# A helical minibinder against a Hyphomicrobiales terminase

The target is a terminase from Hyphomicrobiales, or possibly one domain of it: MTRGVKPSTIVAGSSPVQKVPAAPAYLSKEAKAEWRKVAPILVKERKVLTEADLPTLATYCAHVGMVQQAERAINRLGLIMEDGKRNPAYGVLKESSLLLVRCASVLGLTPSDRSRASVMEAADNDDDNPLSVV

The starting design is an 88-residue minibinder: SELENEQENVRLLFKLIRLFIKLTHSYAKYGKPITQDPKHRRNARRLGRIGRQIIAVLNRMEEDELVRLAREAVAIVMEEVRRVLRGQ

The site is a mostly helical surface of the target. Its nonpolar middle includes Val64, Val67, Leu93, Leu100 and Val101, bordered by charged residues such as Glu34, Glu71 and Arg86 and by a loop carrying Leu109, Thr110 and Pro111. The binder's helix 1 lies along this surface, while helices 2 and 3 reach the target's C-terminal tail.

However believable they look, the structures and binding effects described here are computed, not measured. Each trial is compared with the reference, the best design up to that point, and its swaps are carried forward only if it becomes the new reference.

## Around the target's Leu109 to Pro111 loop

Trial 1 makes R42D/L47P in helix 3, and predicted binding is about the same. The binder's Arg42 lies against the target's Asp128, whereas aspartate finds no lasting partner. Proline at 47 only grazes the target's Thr110 and Pro111, which leucine covers. The binder repositions and its Glu62 gains a salt bridge to the target's Lys94, which may offset the losses.

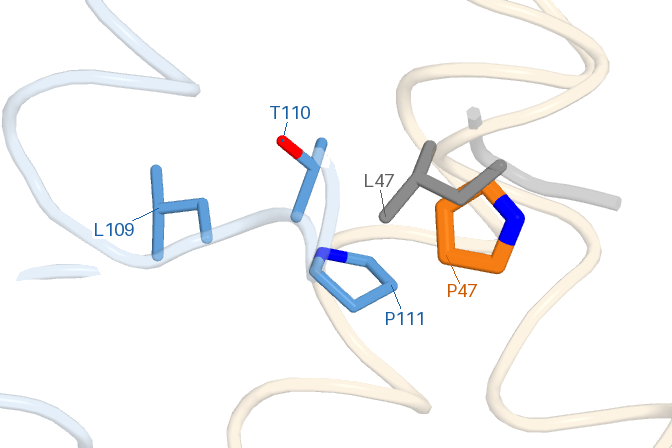
L47P beside the target's Leu109, Thr110 and Pro111, with the old side chain in gray, the new one in orange and target residues in blue. The close-ups each come from a single predicted structure, whose polar contacts are dashed; the discussion ignores those that don't recur across predictions.

Trial 2, Y27F in helix 1, comes out far behind in the prediction. Both rings rest on the target's Leu109, Thr110 and Pro111, so local contacts do not explain the drop. The binder does move, however: its Thr24 leaves the target's Leu109, and its Arg45 loses the target's Val119 and a salt bridge to Asp126.

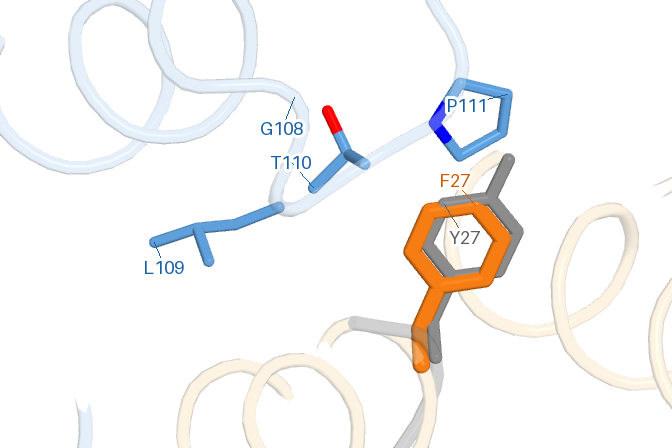
Y27F with the target's Gly108, Leu109, Thr110 and Pro111.

With T24S/E80F in trial 3, predicted affinity increases, and this design becomes the reference. Serine at 24 in helix 1 meets the target's Leu109 as threonine does, and neither glutamate nor phenylalanine at 80 in helix 4 holds a steady contact. The binder settles differently, bringing its His25 to the target's Val38 and its Ala28 to Leu109. Losing a methyl group might allow a closer fit at the loop, but neither swap can be credited alone.

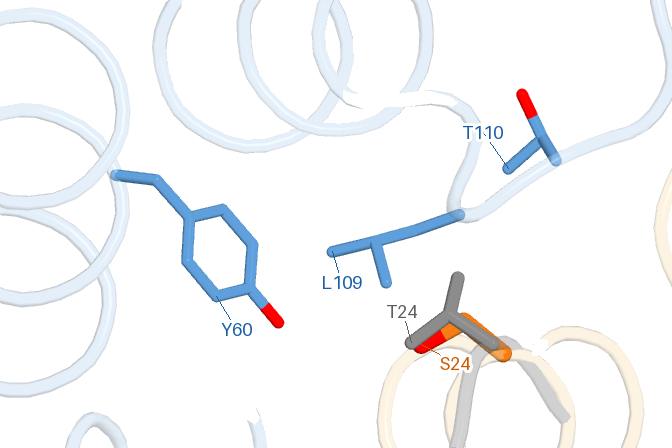
T24S with the target's Tyr60, Leu109 and Thr110.

## Helix 1 and the polar rim

In trial 4, L13I leaves the modelled interaction essentially unchanged. Leucine at this helix 1 position touches the target's Leu93 and Ser97, while isoleucine keeps only Leu93. The nonpolar contact with Leu93 may be the part that matters.

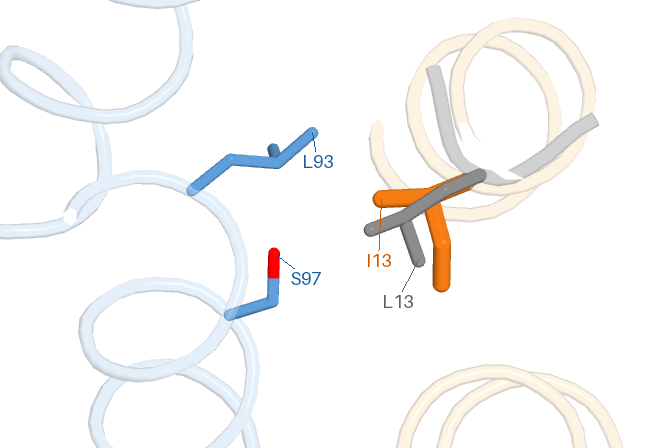
L13I with the target's Leu93 and Ser97.

Predicted binding is weaker with E62P in trial 5. The binder's Glu62, in the loop before helix 4, forms a salt bridge with the target's Arg86 and a backbone hydrogen bond with Tyr90. Proline merely brushes both, and the binder changes position. Having no charge and a constrained backbone, proline is probably a poor substitute for either interaction.

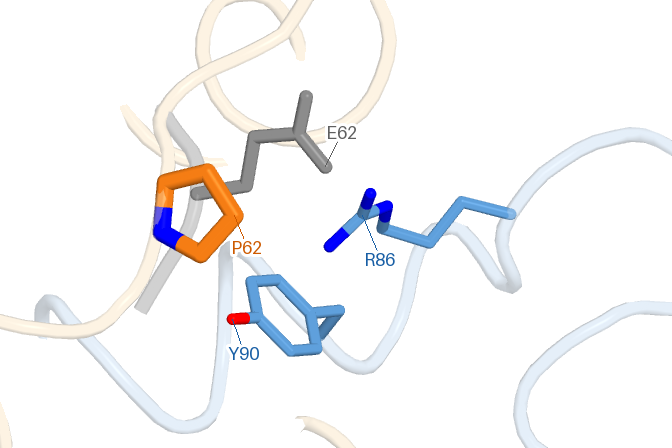
E62P with the target's Arg86 and Tyr90.

Trial 6 introduces R18Y in helix 1, which is predicted to be harmless. Arginine forms a salt bridge with the target's Glu71; tyrosine hydrogen-bonds to the same glutamate and lies against it and Gln68. A neutral hydrogen bond with added packing seems a fair trade for the charge pair.

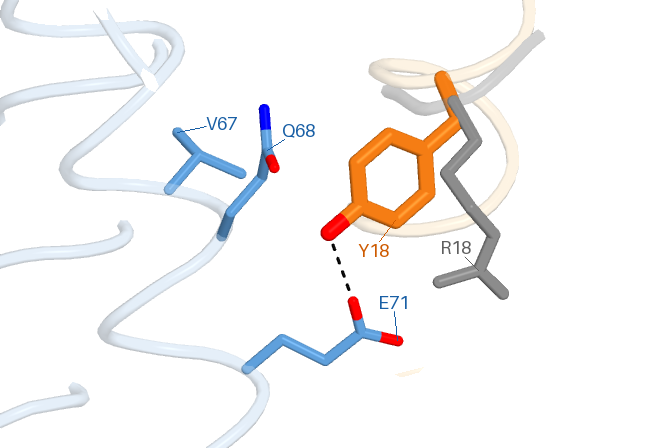
R18Y with the target's Val67, Gln68 and Glu71.

For R49H in trial 7, predicted affinity holds level. The binder's Arg49, in helix 3, pairs with the target's Asp127 in the starting design but has no steady partner in the current reference. Histidine has none either, so there is apparently little to lose.

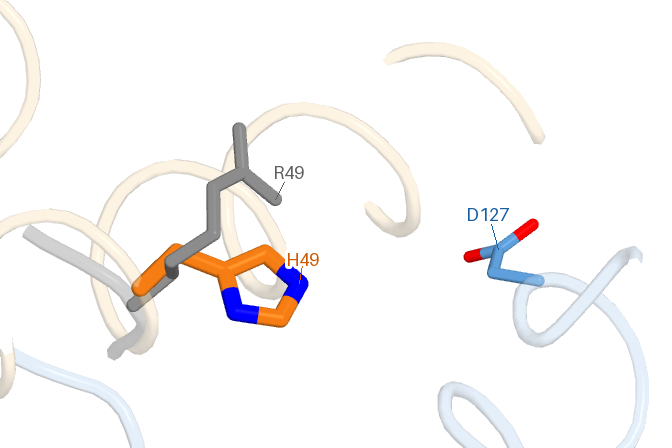
R49H with the target's Asp127.

Trial 8 applies Y27F to the reference carrying T24S/E80F, and predicted binding hardly changes. Phenylalanine again keeps tyrosine's contacts with the target's Leu109, Thr110 and Pro111. The binder's Ala28 trades its contact with Leu109 for a backbone hydrogen bond to the target's Arg46. Set beside trial 2, this shows that a swap's predicted effect can depend on the rest of the binder.

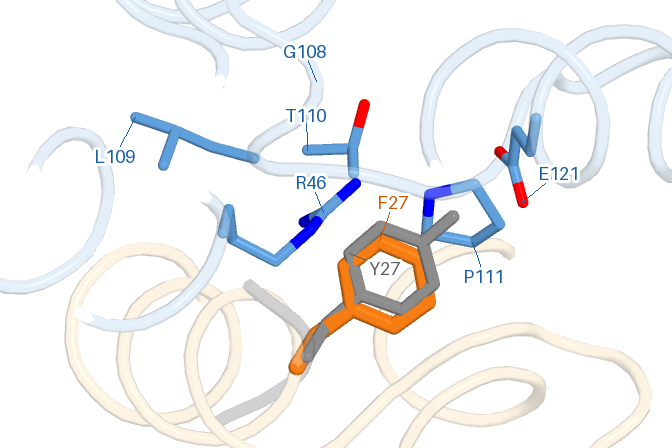
Y27F with the target's Arg46, Gly108 to Pro111, and Glu121.

## Helices 4 and 1 along the target's helical surface

The modelled interaction gets stronger with L69M in trial 9, giving a new reference. Leucine at this helix 4 position has no stable contact, whereas methionine reaches the target's Glu95 and Leu98. Its longer, flexible side chain plausibly helps draw helix 4 onto that surface.

The binder is reseated as well. Its Glu6 gains a salt bridge to the target's Arg86, while its Asn9 hydrogen-bonds to the target's Lys94 and its Leu13 leans on that lysine. In helix 3, Leu47 releases the target's Thr110 and Pro111, and Ile54 releases Val101.

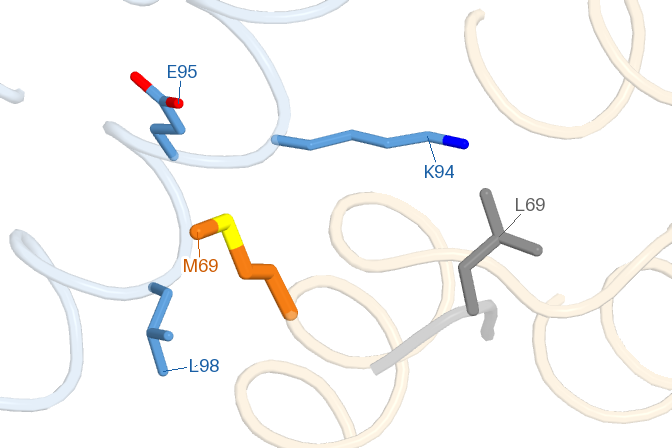
L69M with the target's Lys94, Glu95 and Leu98, the old binder overlaid on the new pose.

Trial 10, A28H, is predicted to be harmful. Alanine, near the end of helix 1, sits against the target's Leu109, while histidine contacts Ile41 instead. The larger, more polar ring may be unable to use the space that suits a methyl group.

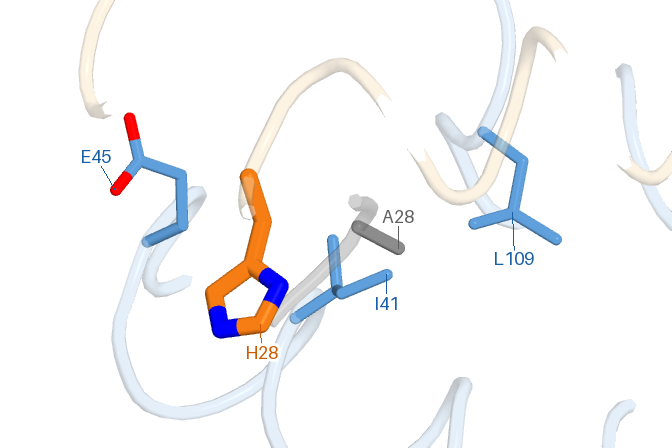
A28H with the target's Ile41, Glu45 and Leu109.

Trial 11 combines L13M/I21V in helix 1 and comes out even in the prediction. Methionine at 13 keeps the target's Leu93 but lets go of Lys94. Isoleucine at 21 rests on the target's Val64, whereas the shorter valine only skims Glu34, Tyr60, Val64 and Leu100. Together, these looser contacts appear to be tolerated.

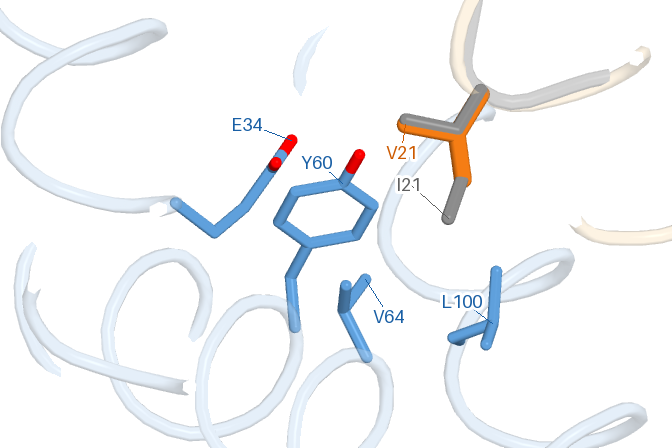
I21V with the target's Glu34, Tyr60, Val64 and Leu100, the old binder overlaid on the new pose.

Predicted affinity is likewise steady with I21L in trial 12. Leucine preserves isoleucine's contact with the target's Val64. Along with the valine variant, this suggests that the position accepts aliphatic side chains of several shapes.

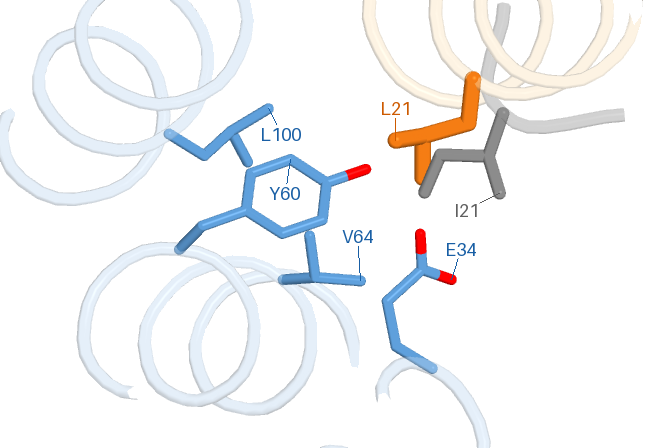
I21L with the target's Glu34, Tyr60, Val64 and Leu100.

In trial 13, A73T makes predicted binding weaker. The binder's Ala73, in helix 4, nestles against the target's Ser97 and Leu98, but threonine makes no lasting contact. The binder's Asn9 and Leu13 lose the target's Lys94, and its Leu47 and Ile54 recover their earlier partners. A branched, polar side chain probably fits poorly between the helices, undoing part of the arrangement gained with L69M.

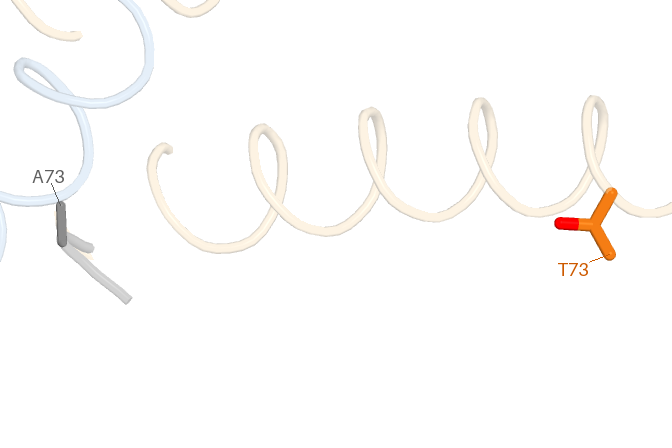
A73T, with the old binder overlaid on the new pose and no target residue near enough to draw.

Trial 14 tests L13M alone, with no appreciable change in the modelled interaction. Methionine again holds the target's Leu93 without leucine's additional contact to Lys94. Every side chain tried here retains Leu93, consistent with a need for nonpolar bulk more than for an exact shape.

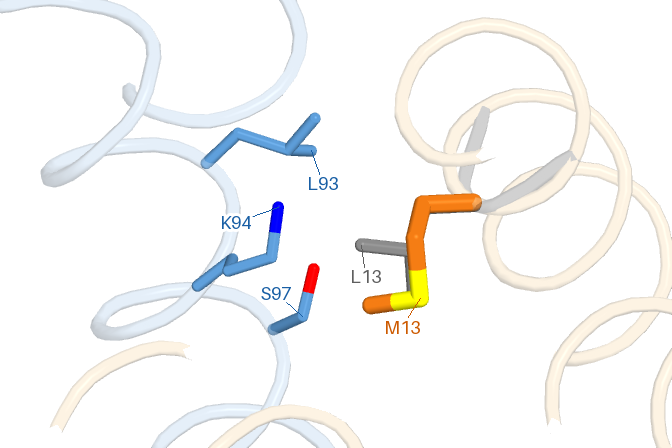
L13M with the target's Leu93, Lys94 and Ser97.

## The loop and its neighboring helices

With A28F/R83K in trial 15, predicted affinity decreases sharply. Phenylalanine at 28 exchanges alanine's contact with the target's Leu109 for Val38, Leu42, Tyr60, Ala104 and Leu107, plus a backbone hydrogen bond to Arg46. In helix 4, arginine at 83 lies along the target's Pro111 and Ser112, while lysine has no steady partner.

The binder is displaced, its Asn9 and Leu13 losing the target's Lys94 and its Phe14 losing Ala70. The swaps are not separated here, but the histidine result also points to bulk at 28 as a liability. Filling a pocket can apparently cost more elsewhere than it gains locally.

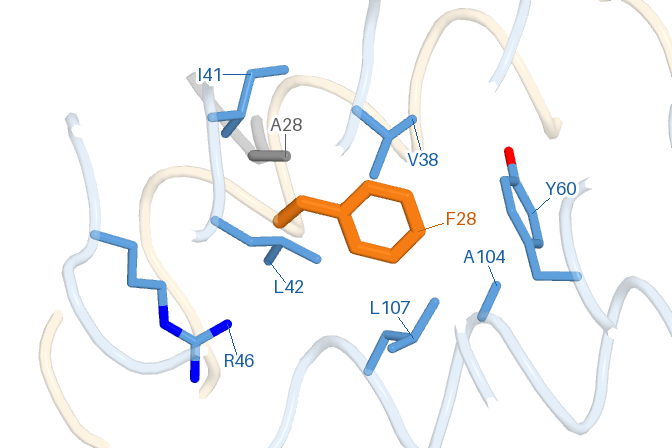
A28F with the target's Val38, Ile41, Leu42, Arg46, Tyr60, Ala104 and Leu107.

Trial 16, F80Y, comes out behind in the prediction. In the current reference, the binder's Phe80 in helix 4 rests on the target's Thr110 and Pro111. Tyrosine does not hold this contact, and the binder moves so that its Leu47 returns to Thr110 while its Asn9 and Leu13 leave the target's Lys94. The added hydroxyl may be too bulky or too polar for this spot.

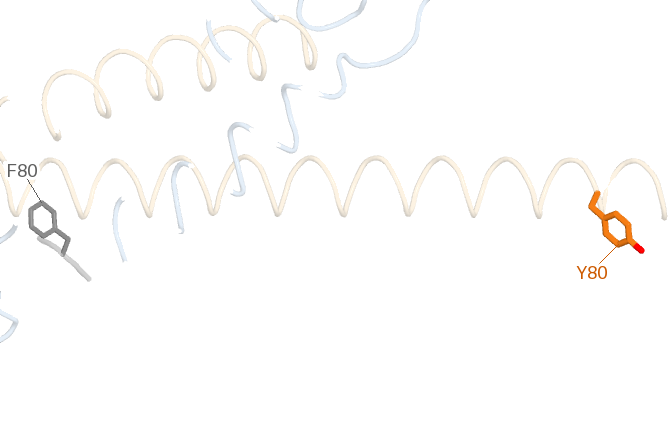
F80Y, with the old binder overlaid on the new pose and no target residue near enough to draw.

Trial 17 makes L66M/R83K, both in helix 4, and predicted binding stays much as it is. Methionine at 66 keeps leucine's contacts with the target's Gly91 and Lys94 but not Tyr90. Lysine at 83 keeps the target's Pro111 but not Ser112. Its tolerance here suggests that A28F is the main source of the loss in trial 15, though neither pair isolates a swap.

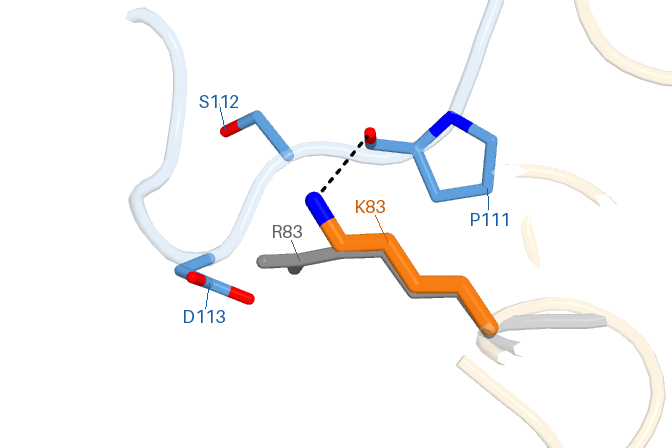
R83K with the target's Pro111, Ser112 and Asp113.

## What this target wants from a binder

The best design overall comes from trial 9. It carries T24S/L69M/E80F and is far ahead of the starting design in the prediction, with a confidently modelled interface.

Its sequence is: SELENEQENVRLLFKLIRLFIKLSHSYAKYGKPITQDPKHRRNARRLGRIGRQIIAVLNRMEEDELVRMAREAVAIVMEFVRRVLRGQ

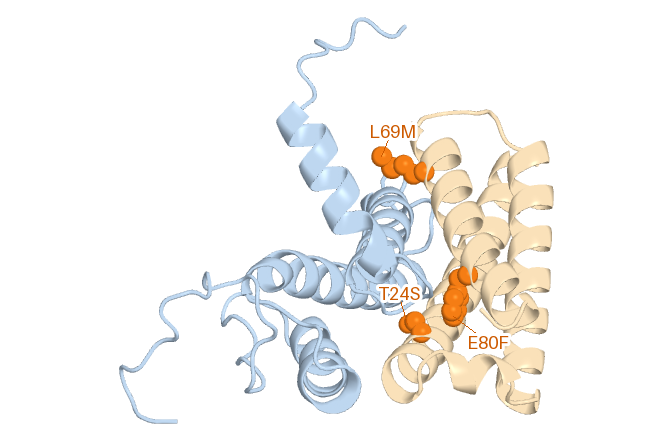
The whole final complex, with the target in pale blue, the binder in pale orange and side chains that differ from the start as orange spheres.

The predictions favor a binder that lays helices 1 and 4 on the target. In helix 1, Val10, Leu13, Phe14, Ile17, Phe20 and Ile21 form a nonpolar stripe over the target's Val64, Val67, Ile74, Leu93, Leu100 and Val101. Positions 13 and 21 accept several nonpolar shapes, while the rest of the stripe is untested. In helix 4, the models favor methionine at 69 and a small alanine at 73, both against the target's Leu98.

At the target's Leu109 to Pro111 loop, the favored design has small binder residues at 24 and 28, an aromatic ring at 27 and phenylalanine at 80. Around the rim, the binder's Glu6, Asn9, Arg18, His25 and Glu72 make polar contacts with the target's Arg86, Lys94, Glu71, Glu34 and Arg102, respectively, although tyrosine serves about as well at 18.

The predictions argue against large rings at 28, threonine at 73, tyrosine at 80 and proline at 62 where that loop meets the target. Tyrosine is the safer ring at 27, since phenylalanine's effect depends on the background. Because a small swap can reseat the whole binder, each new contact is best weighed against what is lost elsewhere.